Editing a minibinder against a PemK-like toxin

The target is a PemK-like, MazF-like toxin from a type II toxin-antitoxin system in Actinomycetes. The sequence used here may represent a single domain.

Target sequence: MLDLVRRTGTETGTRTGTRTGTRSTAPDVQYRPRDDDAADPGEIVWAWVPYDEGDGRGKDRPVLVIGRRGTDLLGLMLSSQDHDRDAADEARHGRVWTDLGTGAWDARGRPSEVRLDRLLHLAPGDVRREGAALDRARFDRVVAEARRVQGW

The site spans strands and loops that mix tryptophans with acidic and basic side chains. Facing it is a helical minibinder of 91 residues.

Starting binder: MSEEEQEDEQDFLERNFRAYRRLQRRIRQLQRQGGSERELRRAIRRLREARNYVERTLIRGGLRRVFNDPEFRRRIYELLRQIDRFLRELQ

The predicted pose of the binder on its target:
């Protein structure tokens, strides 16, 4: 449970929930990993993720694909860093993380966390597919948590 | 550039070399066994995706170590050159 997030880190996605210019644009979320030519929801890919500061810097990160919007992939980024020890600081900056555990996407076997408050839009040509898929149970939990955090 | 950033970029290099080696082996295996043409095309497409991803990451400035570490720069470009050579051999 991310109670600190509710209390301290309700970031009103000003880019998503602003001024009603956004028509209820909940992502089209599915669980459909497939061995095909495209990255599919349920799979982990690697992608360049800009830092929140928006200064042109960023980092190569694993990303859980959760859906599509048009031709774009929608995803949530992963990190192996332990954010639990700094939960209050992350919440003050509006960042919400939940534990994901381990999987094939981390060759070192480190546990991952997934960031729930920031929905990424990725062009299919801007990702590298890893060949790993998250199991249905964890996928469904993460999506449910992201829905609550982001309000879609 | 922090030690963490340097390690991240080294991990990028190693991850993408490993991905290339895996895909190369898969493609050669499919060719030897007379594997399905569909599987072969898919493996080749994944290799092109991996190649393009590395190149785009370089172009957008995502590997800062390229500008101040000549050995790292050489290894990244060597990866691209190896992939391109292998892809040409498949045509």
């Amino acid at each position: 449970m991310l109670d600190l997030v509710r209390r301290t880190g309700t970031e009103t996605g000003t880019r998503t929930g602003t001024r009603t210019g956004t028509r209820s644009t909940a992502p089209d979320v599915q669980y459909r990993p497939r061995d095909d030519d495209a990255a599919d929801p349920g799979e982990i890919v690697w992608a360049w993720v800009p830092y929140d500061e928006g200064d042109g810097r960023g980092k190569d990160r694993p990303v859980l694909v959760i859906g599509r919007r048009g031709t774009d992939l929608l995803g949530l980024m992963l990190s192996s860093q332990d954010h639990d020890r700094d939960a209050a600081d992350e919440a003050r900056h509006g960042r919400v993380w939940t534990d994901l555990g381990t999987g094939a996407w981390d060759a070192r076997g480190r546990p991952s966390e997934v960031r729930l408050d920031r929905l990424l839009h990725l062009a299919p040509g801007d990702v590298r597919r890893e060949g790993a898929a998250l199991d249905r149970a964890r996928f469904d939990r993460v999506v449910a948590e992201a829905r609550r955090v982001q309000g879609w | 550039m922090s030690e963490e950033e340097q390690e991240d970029e080294q991990d990028f290099l190693e991850r993408n070399f490993r991905a290339y080696r895996r895909l190369q082996r898969r493609i050669r295996q499919l060719q030897r066994q007379g594997g399905s043409e569909r599987e072969l095309r898919r493996a080749i497409r994944r290799l092109r995706e991996a190649r393009n991803y590395v190149e785009r990451t370089l172009i957008r400035g995502g590997l800062r170590r390229v500008f101040n570490d000549p050995e790292f720069r050489r290894r990244i470009y060597e990866l691209l050159r190896q992939i391109d050579r292998f892809l040409r051999e498949l045509q």

All structures and binding effects here are computed, and none has been tested in the lab. Each variant is made from and compared with the current lead, the best design so far, which at first is the starting binder.

1. How does valine in place of the binder's Tyr53 rate for binding? Harmful, by prediction. From helix 2, the tyrosine nestles against the target's Trp46, Ala47, Asp60, Asp126, Val127 and Arg128, hydrogen bonding to Asp60 and the Ala47 backbone. Valine, short and lacking a hydroxyl, touches only Asp126. The binder also shifts, and its Arg56 loses a hydrogen bond to the target's Gly125 backbone.

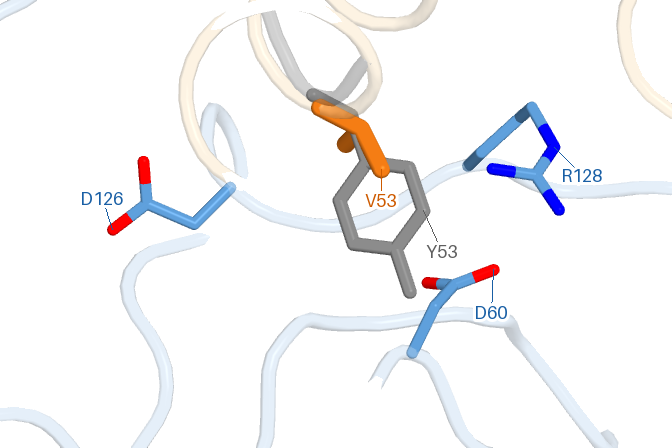
Valine (orange) in place of Tyr53 (gray) near target Asp60, Asp126 and Arg128 (blue), with the old binder overlaid on the new pose. Throughout, dashed lines are the polar contacts of just the one model drawn; the text follows the consensus of the predictions, so the two can differ.

2. Does lysine in place of the binder's Tyr53 make it stick better? No, predicted binding is far worse. No reliable bound arrangement emerges, so the lysine's contacts are unknown. A flexible, positive chain is probably a poor substitute for a flat ring, especially beside the target's positive Arg128.

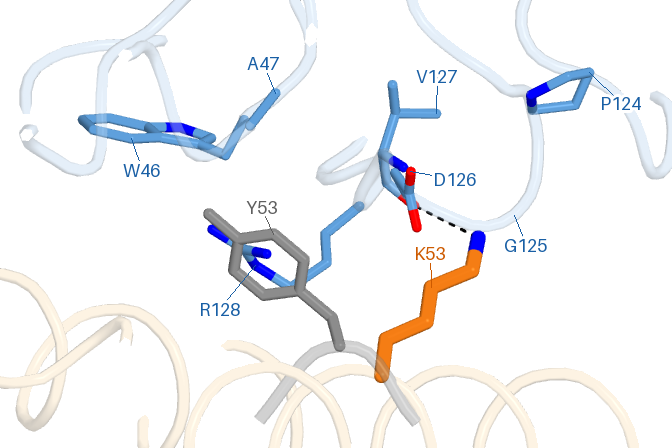
Lysine in place of Tyr53, with target Trp46, Ala47 and Pro124 through Arg128.

3. Would tryptophan in place of the binder's Ala50 tighten or loosen its grip? Loosen it greatly, the model suggests. This helix 2 alanine rests against the target's Arg128, whereas the tryptophan variant cannot be placed with confidence. The bulky double ring may need more room than the interface offers.

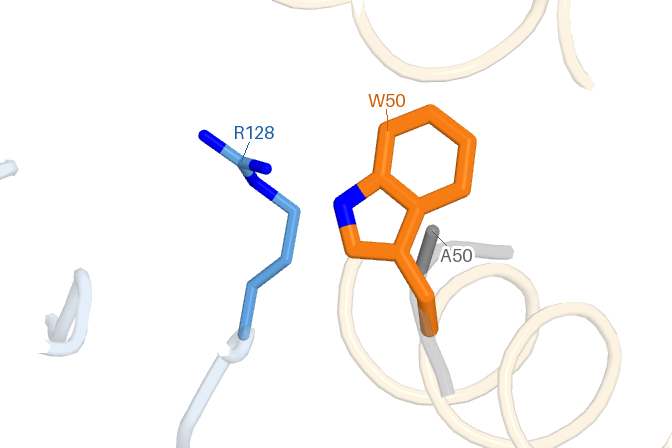
Tryptophan in place of Ala50 beside target Arg128, overlaid on the earlier design's pose.

4. With tryptophan in place of the binder's Arg15 and arginine in place of its Asn16, is binding increased, decreased or unchanged? Sharply decreased, as computed. On helix 1, Arg15 lies against the target's Trp46 and forms a salt bridge with its Asp60, while Asn16 hydrogen bonds to the target's Arg128. The variant's placement is uncertain. Losing the bridge could hurt, as could a new positive charge near Arg128, but the edits cannot be judged separately.

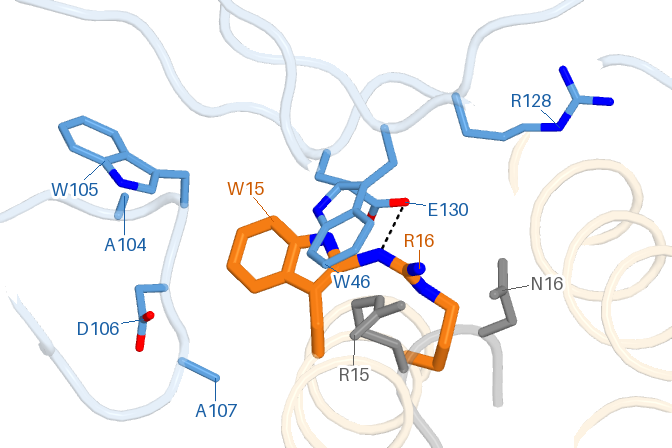
Tryptophan in place of Arg15 and arginine in place of Asn16, with target residues including Trp46, Arg128 and Glu130.

5. What does histidine in place of the binder's Phe12 do to binding? Predicted binding becomes weaker. Both rings sit on helix 1 against the target's Asp60, and histidine even adds a hydrogen bond to it, while the binder's Arg15 gains one to its backbone. However, the binder's Arg46 and Arg60 lose their packing against the target's Arg129 and Trp48, respectively. The new bonds may not repay those losses and the cost of shielding a more polar ring from water.

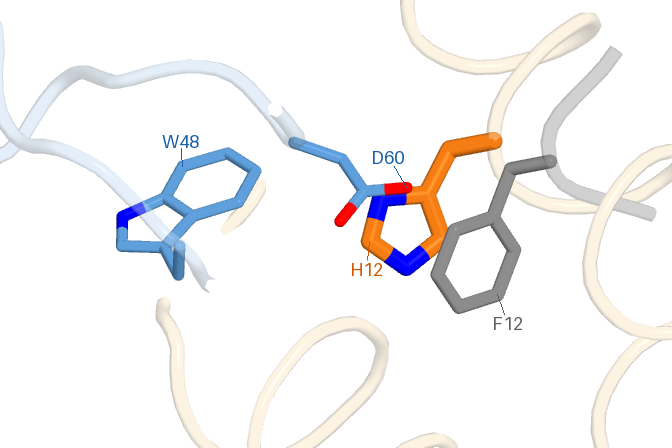
Histidine in place of Phe12, with target Trp48 and Asp60.

6. How does phenylalanine in place of the binder's Arg56 rate? Most likely neutral for predicted binding. The helix 2 arginine touches the target's Gly125, hydrogen bonds to its backbone and pairs with Asp126. Phenylalanine makes no lasting contact, although the binder's Asp11 gains a salt bridge to the target's Arg110. Either that compensates or the arginine contributes little. The current lead stays.

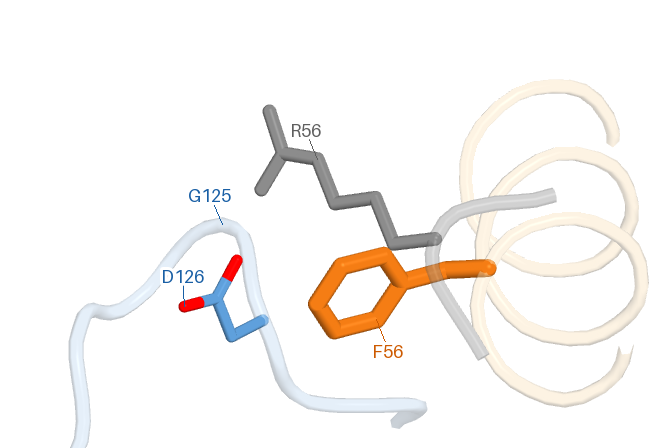
Phenylalanine in place of Arg56, with target Gly125 and Asp126.

7. Does arginine in place of the binder's Tyr53 help it hold on? No, modeled binding is much worse, with no dependable pose. Arginine has a flat end and donates hydrogen bonds, yet apparently cannot reproduce tyrosine's fit among the target's Trp46, Asp60 and Arg128.

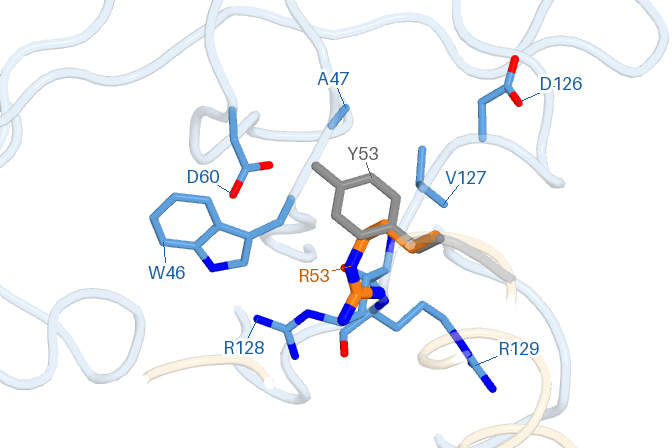
Arginine in place of Tyr53, overlaid on the earlier design's pose, with target residues including Trp46, Asp60 and Arg128.

8. Would glutamine in place of the binder's Glu4, together with tyrosine in place of its Arg45, tighten or loosen the grip? Tighten it, by prediction. On helix 1, Glu4 only grazes the target's Lys59 and Gln81, and glutamine has no regular partner. On helix 2, tyrosine gives up arginine's salt bridge with the target's Asp37 but still rests against it. The binder's Arg60 also slips off the target's Trp48. These contacts do not explain the gain, and neither edit can take sole credit. Both carry forward in the current lead.

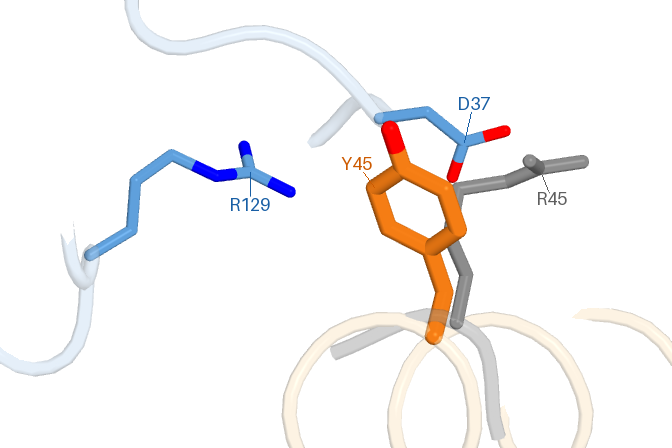
Tyrosine in place of Arg45, with target Asp37 and Arg129.

9. Does leucine in place of the binder's Asp8 leave binding increased, decreased or unchanged? Decreased, in the model. This helix 1 aspartate hydrogen bonds to the target's Tyr51 and forms a salt bridge with its Lys59. Leucine still leans on Lys59 but can make neither polar interaction, which probably accounts for the loss.

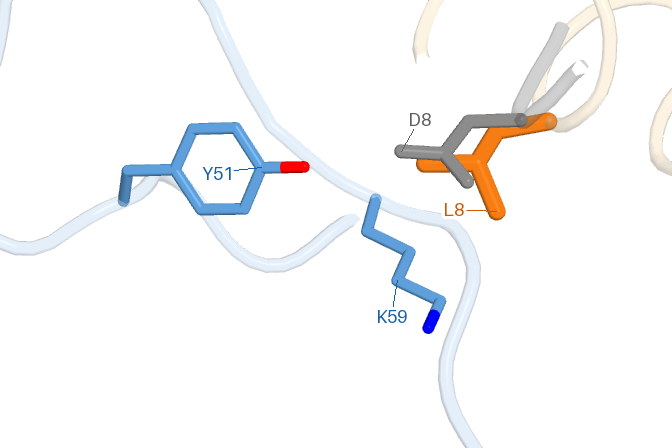
Leucine in place of Asp8, with target Tyr51 and Lys59.

10. What follows from asparagine in place of the binder's Gly61 and proline in place of its Gly62? Computed binding becomes weaker. These loop glycines merely brush the target's Gly56 and Trp48, respectively, and both replacements just skim Gly56. The pose shifts, and the binder's Arg64 is no longer near the target's like-charged Arg57, which alone ought to help. The loop may need glycine's backbone freedom, though either edit could be responsible.

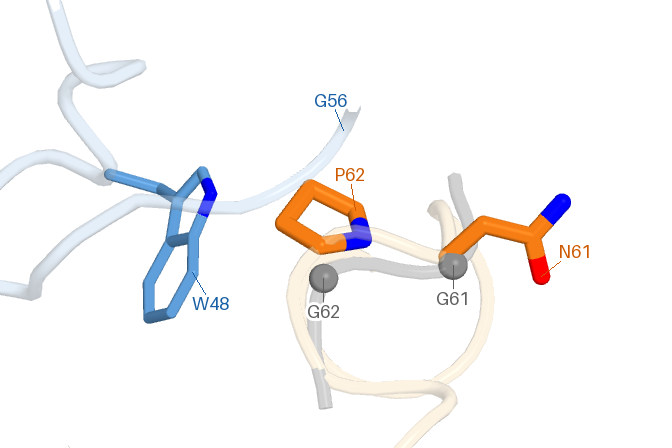
Asparagine in place of Gly61 and proline in place of Gly62, with target Trp48 and Gly56.

11. How do isoleucine in place of the binder's Arg15 and tyrosine in place of its Asn16 rate together? Very harmful to predicted binding. The original pair engages the target's Trp46, Asp60 and Arg128, while the variant finds no convincing seat. Isoleucine cannot form a salt bridge and tyrosine may crowd asparagine's space, but their shares of the damage are unknown.

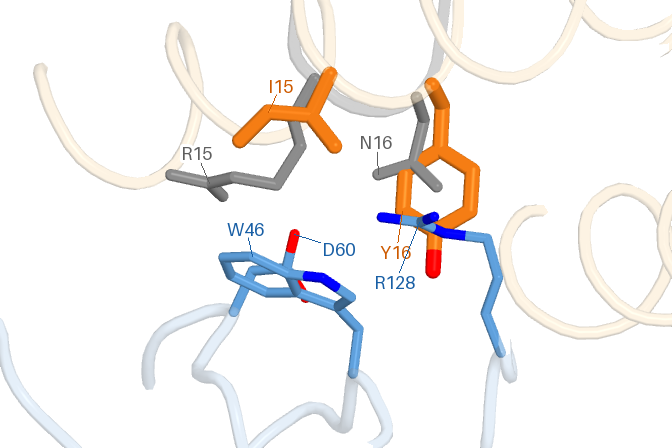
Isoleucine in place of Arg15 and tyrosine in place of Asn16, overlaid on the earlier design's pose, with target Trp46, Asp60 and Arg128.

12. Does phenylalanine in place of the binder's Arg15 make it stick better? No, binding is expected to be far worse. The ring keeps contact with the target's Trp46 and reaches its Glu130, but the salt bridge to Asp60 disappears. The binder's Ala19 also loses touch with the target's Arg128. Packing alone seems insufficient here.

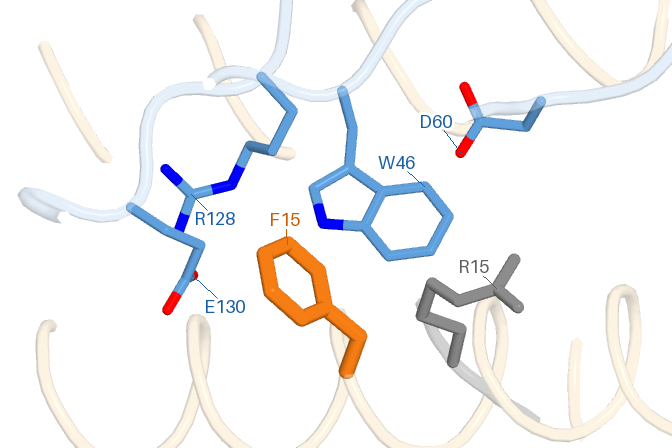
Phenylalanine in place of Arg15, with target Trp46, Asp60, Arg128 and Glu130.

13. Would histidine in place of the binder's Arg56 tighten or loosen the grip? Likely neither, the model says. Histidine hydrogen bonds to the target's Gly125 backbone, giving up arginine's packing there and its salt bridge to Asp126. Together with the phenylalanine result at this position, that suggests the bridge is dispensable. The current lead keeps arginine.

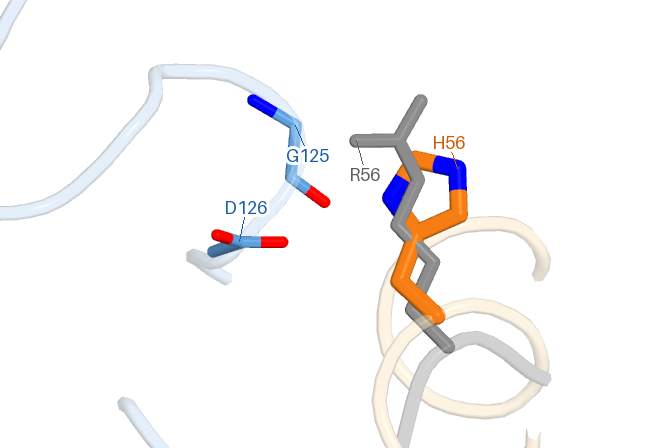
Histidine in place of Arg56, with target Gly125 and Asp126.

14. With serine in place of the binder's Arg15, is binding increased, decreased or unchanged? Decreased, by prediction. Serine loses contact with the target's Trp46 and swaps the salt bridge to Asp60 for a hydrogen bond. The drop is milder than with phenylalanine, hinting that a polar link to Asp60 matters more than bulk against Trp46.

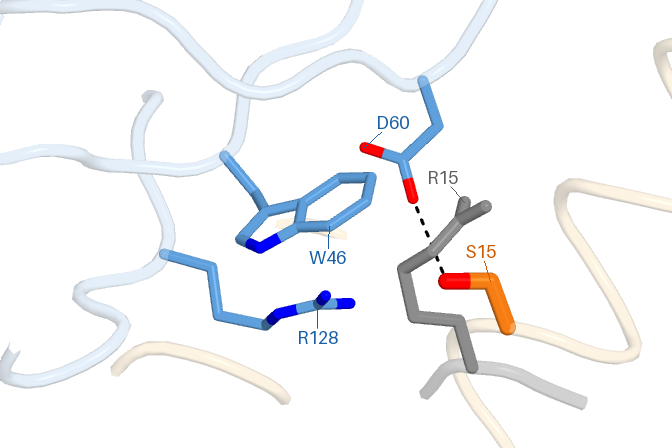
Serine in place of Arg15, with target Trp46, Asp60 and Arg128.

15. What consequence does tyrosine in place of the binder's Arg46 have? Predicted binding becomes stronger. The helix 2 arginine pairs with the target's Asp35 but sits near its positive Arg129. Tyrosine lies along the target's Arg129, Glu130 and Gly131, plausibly trading repulsion for packing. The binder's Arg38 now bridges to Asp35, and its Asn16 and Arg64 gain hydrogen bonds to the target's Asp60 and Asp55 backbone, respectively, although its Glu5 loses a salt bridge to the target's Arg57. This variant becomes the current lead.

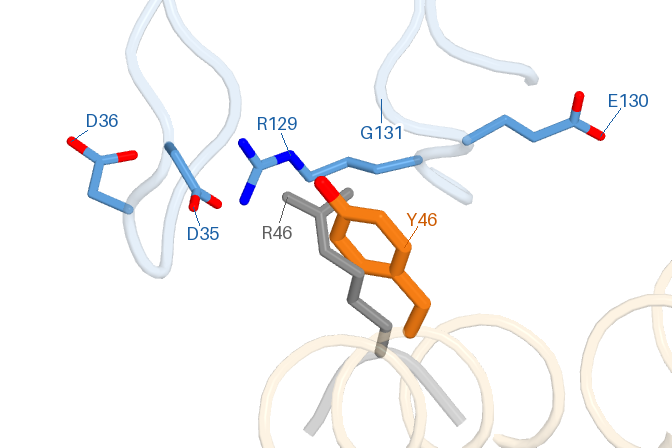
Tyrosine in place of Arg46, with target Asp35, Asp36 and Arg129 through Gly131.

16. How does tryptophan in place of the binder's Asp8 rate? Severely harmful to modeled binding, leaving no trustworthy pose. Like leucine, it removes the acidic group that engages the target's Tyr51 and Lys59, and its size may add crowding.

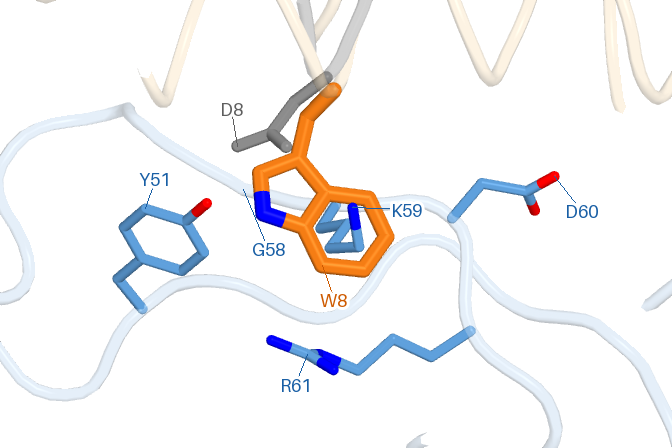
Tryptophan in place of Asp8, overlaid on the earlier design's pose, with target Tyr51 and Gly58 through Arg61.

17. Does leucine in place of the binder's Ala50 make it stick better? Yes, predicted binding improves. Like alanine, leucine rests on the target's Arg128. The binder's Glu49 now touches that arginine too, while its Ala19 loses contact and its positive Arg22 is no longer close by. Leucine probably fills space that alanine leaves empty and tryptophan overfills. The edit is kept.

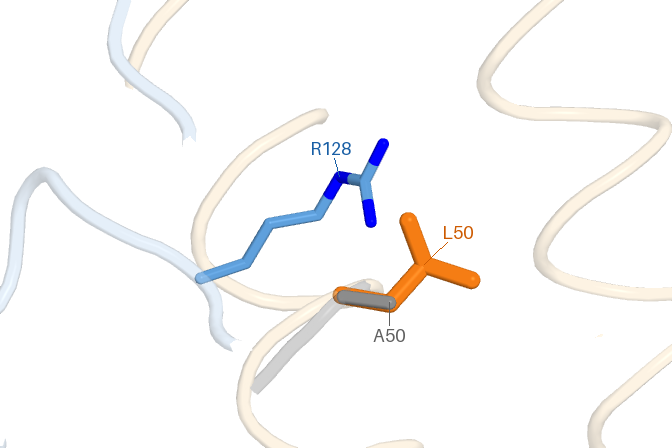
Leucine in place of Ala50, with target Arg128.

That last variant is the best overall, with glutamine in place of Glu4, tyrosine in place of both Arg45 and Arg46, and leucine in place of Ala50. It is predicted to bind far better than the starting binder, with a confidently modeled interface.

Final binder: MSEQEQEDEQDFLERNFRAYRRLQRRIRQLQRQGGSERELRRAIYYLRELRNYVERTLIRGGLRRVFNDPEFRRRIYELLRQIDRFLRELQ

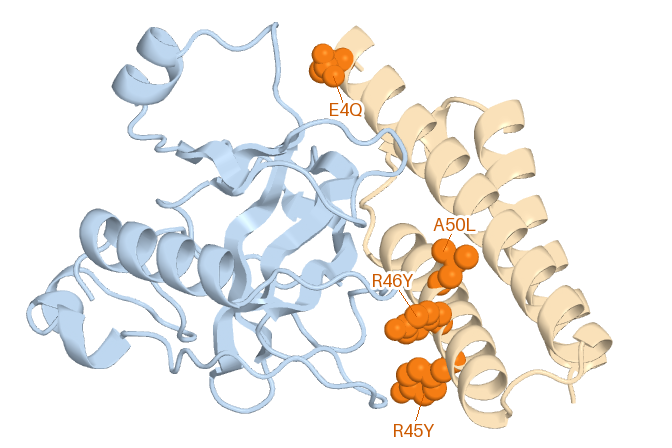
The whole final complex, with the target pale blue, the binder pale orange and side chains that differ from the start as orange spheres.

What does this target want from a binder? The predictions favor an interface built on the binder's Tyr53, Arg15 and Asp8. Tyr53 combines broad ring contact with hydrogen bonds, Arg15 engages both the target's Trp46 and its Asp60, and Asp8 offers a small acidic partner to the target's Tyr51 and Lys59. Around these, they favor tyrosine at binder position 46 against the target's Arg129 loop, a medium hydrophobic side chain at 50 against the target's Arg128, and phenylalanine over histidine at 12. The binder's Gln4 and Tyr45 are supported only as a pair, and its position 56 tolerates both replacements tried.

The predictions argue against small or positive side chains at binder position 53, hydrophobic replacements at 8 or 15, tryptophan at 50, and the asparagine and proline pair in the glycine loop. The binder's Asn16 is sensible to keep for its hydrogen bonds, though it is never edited alone.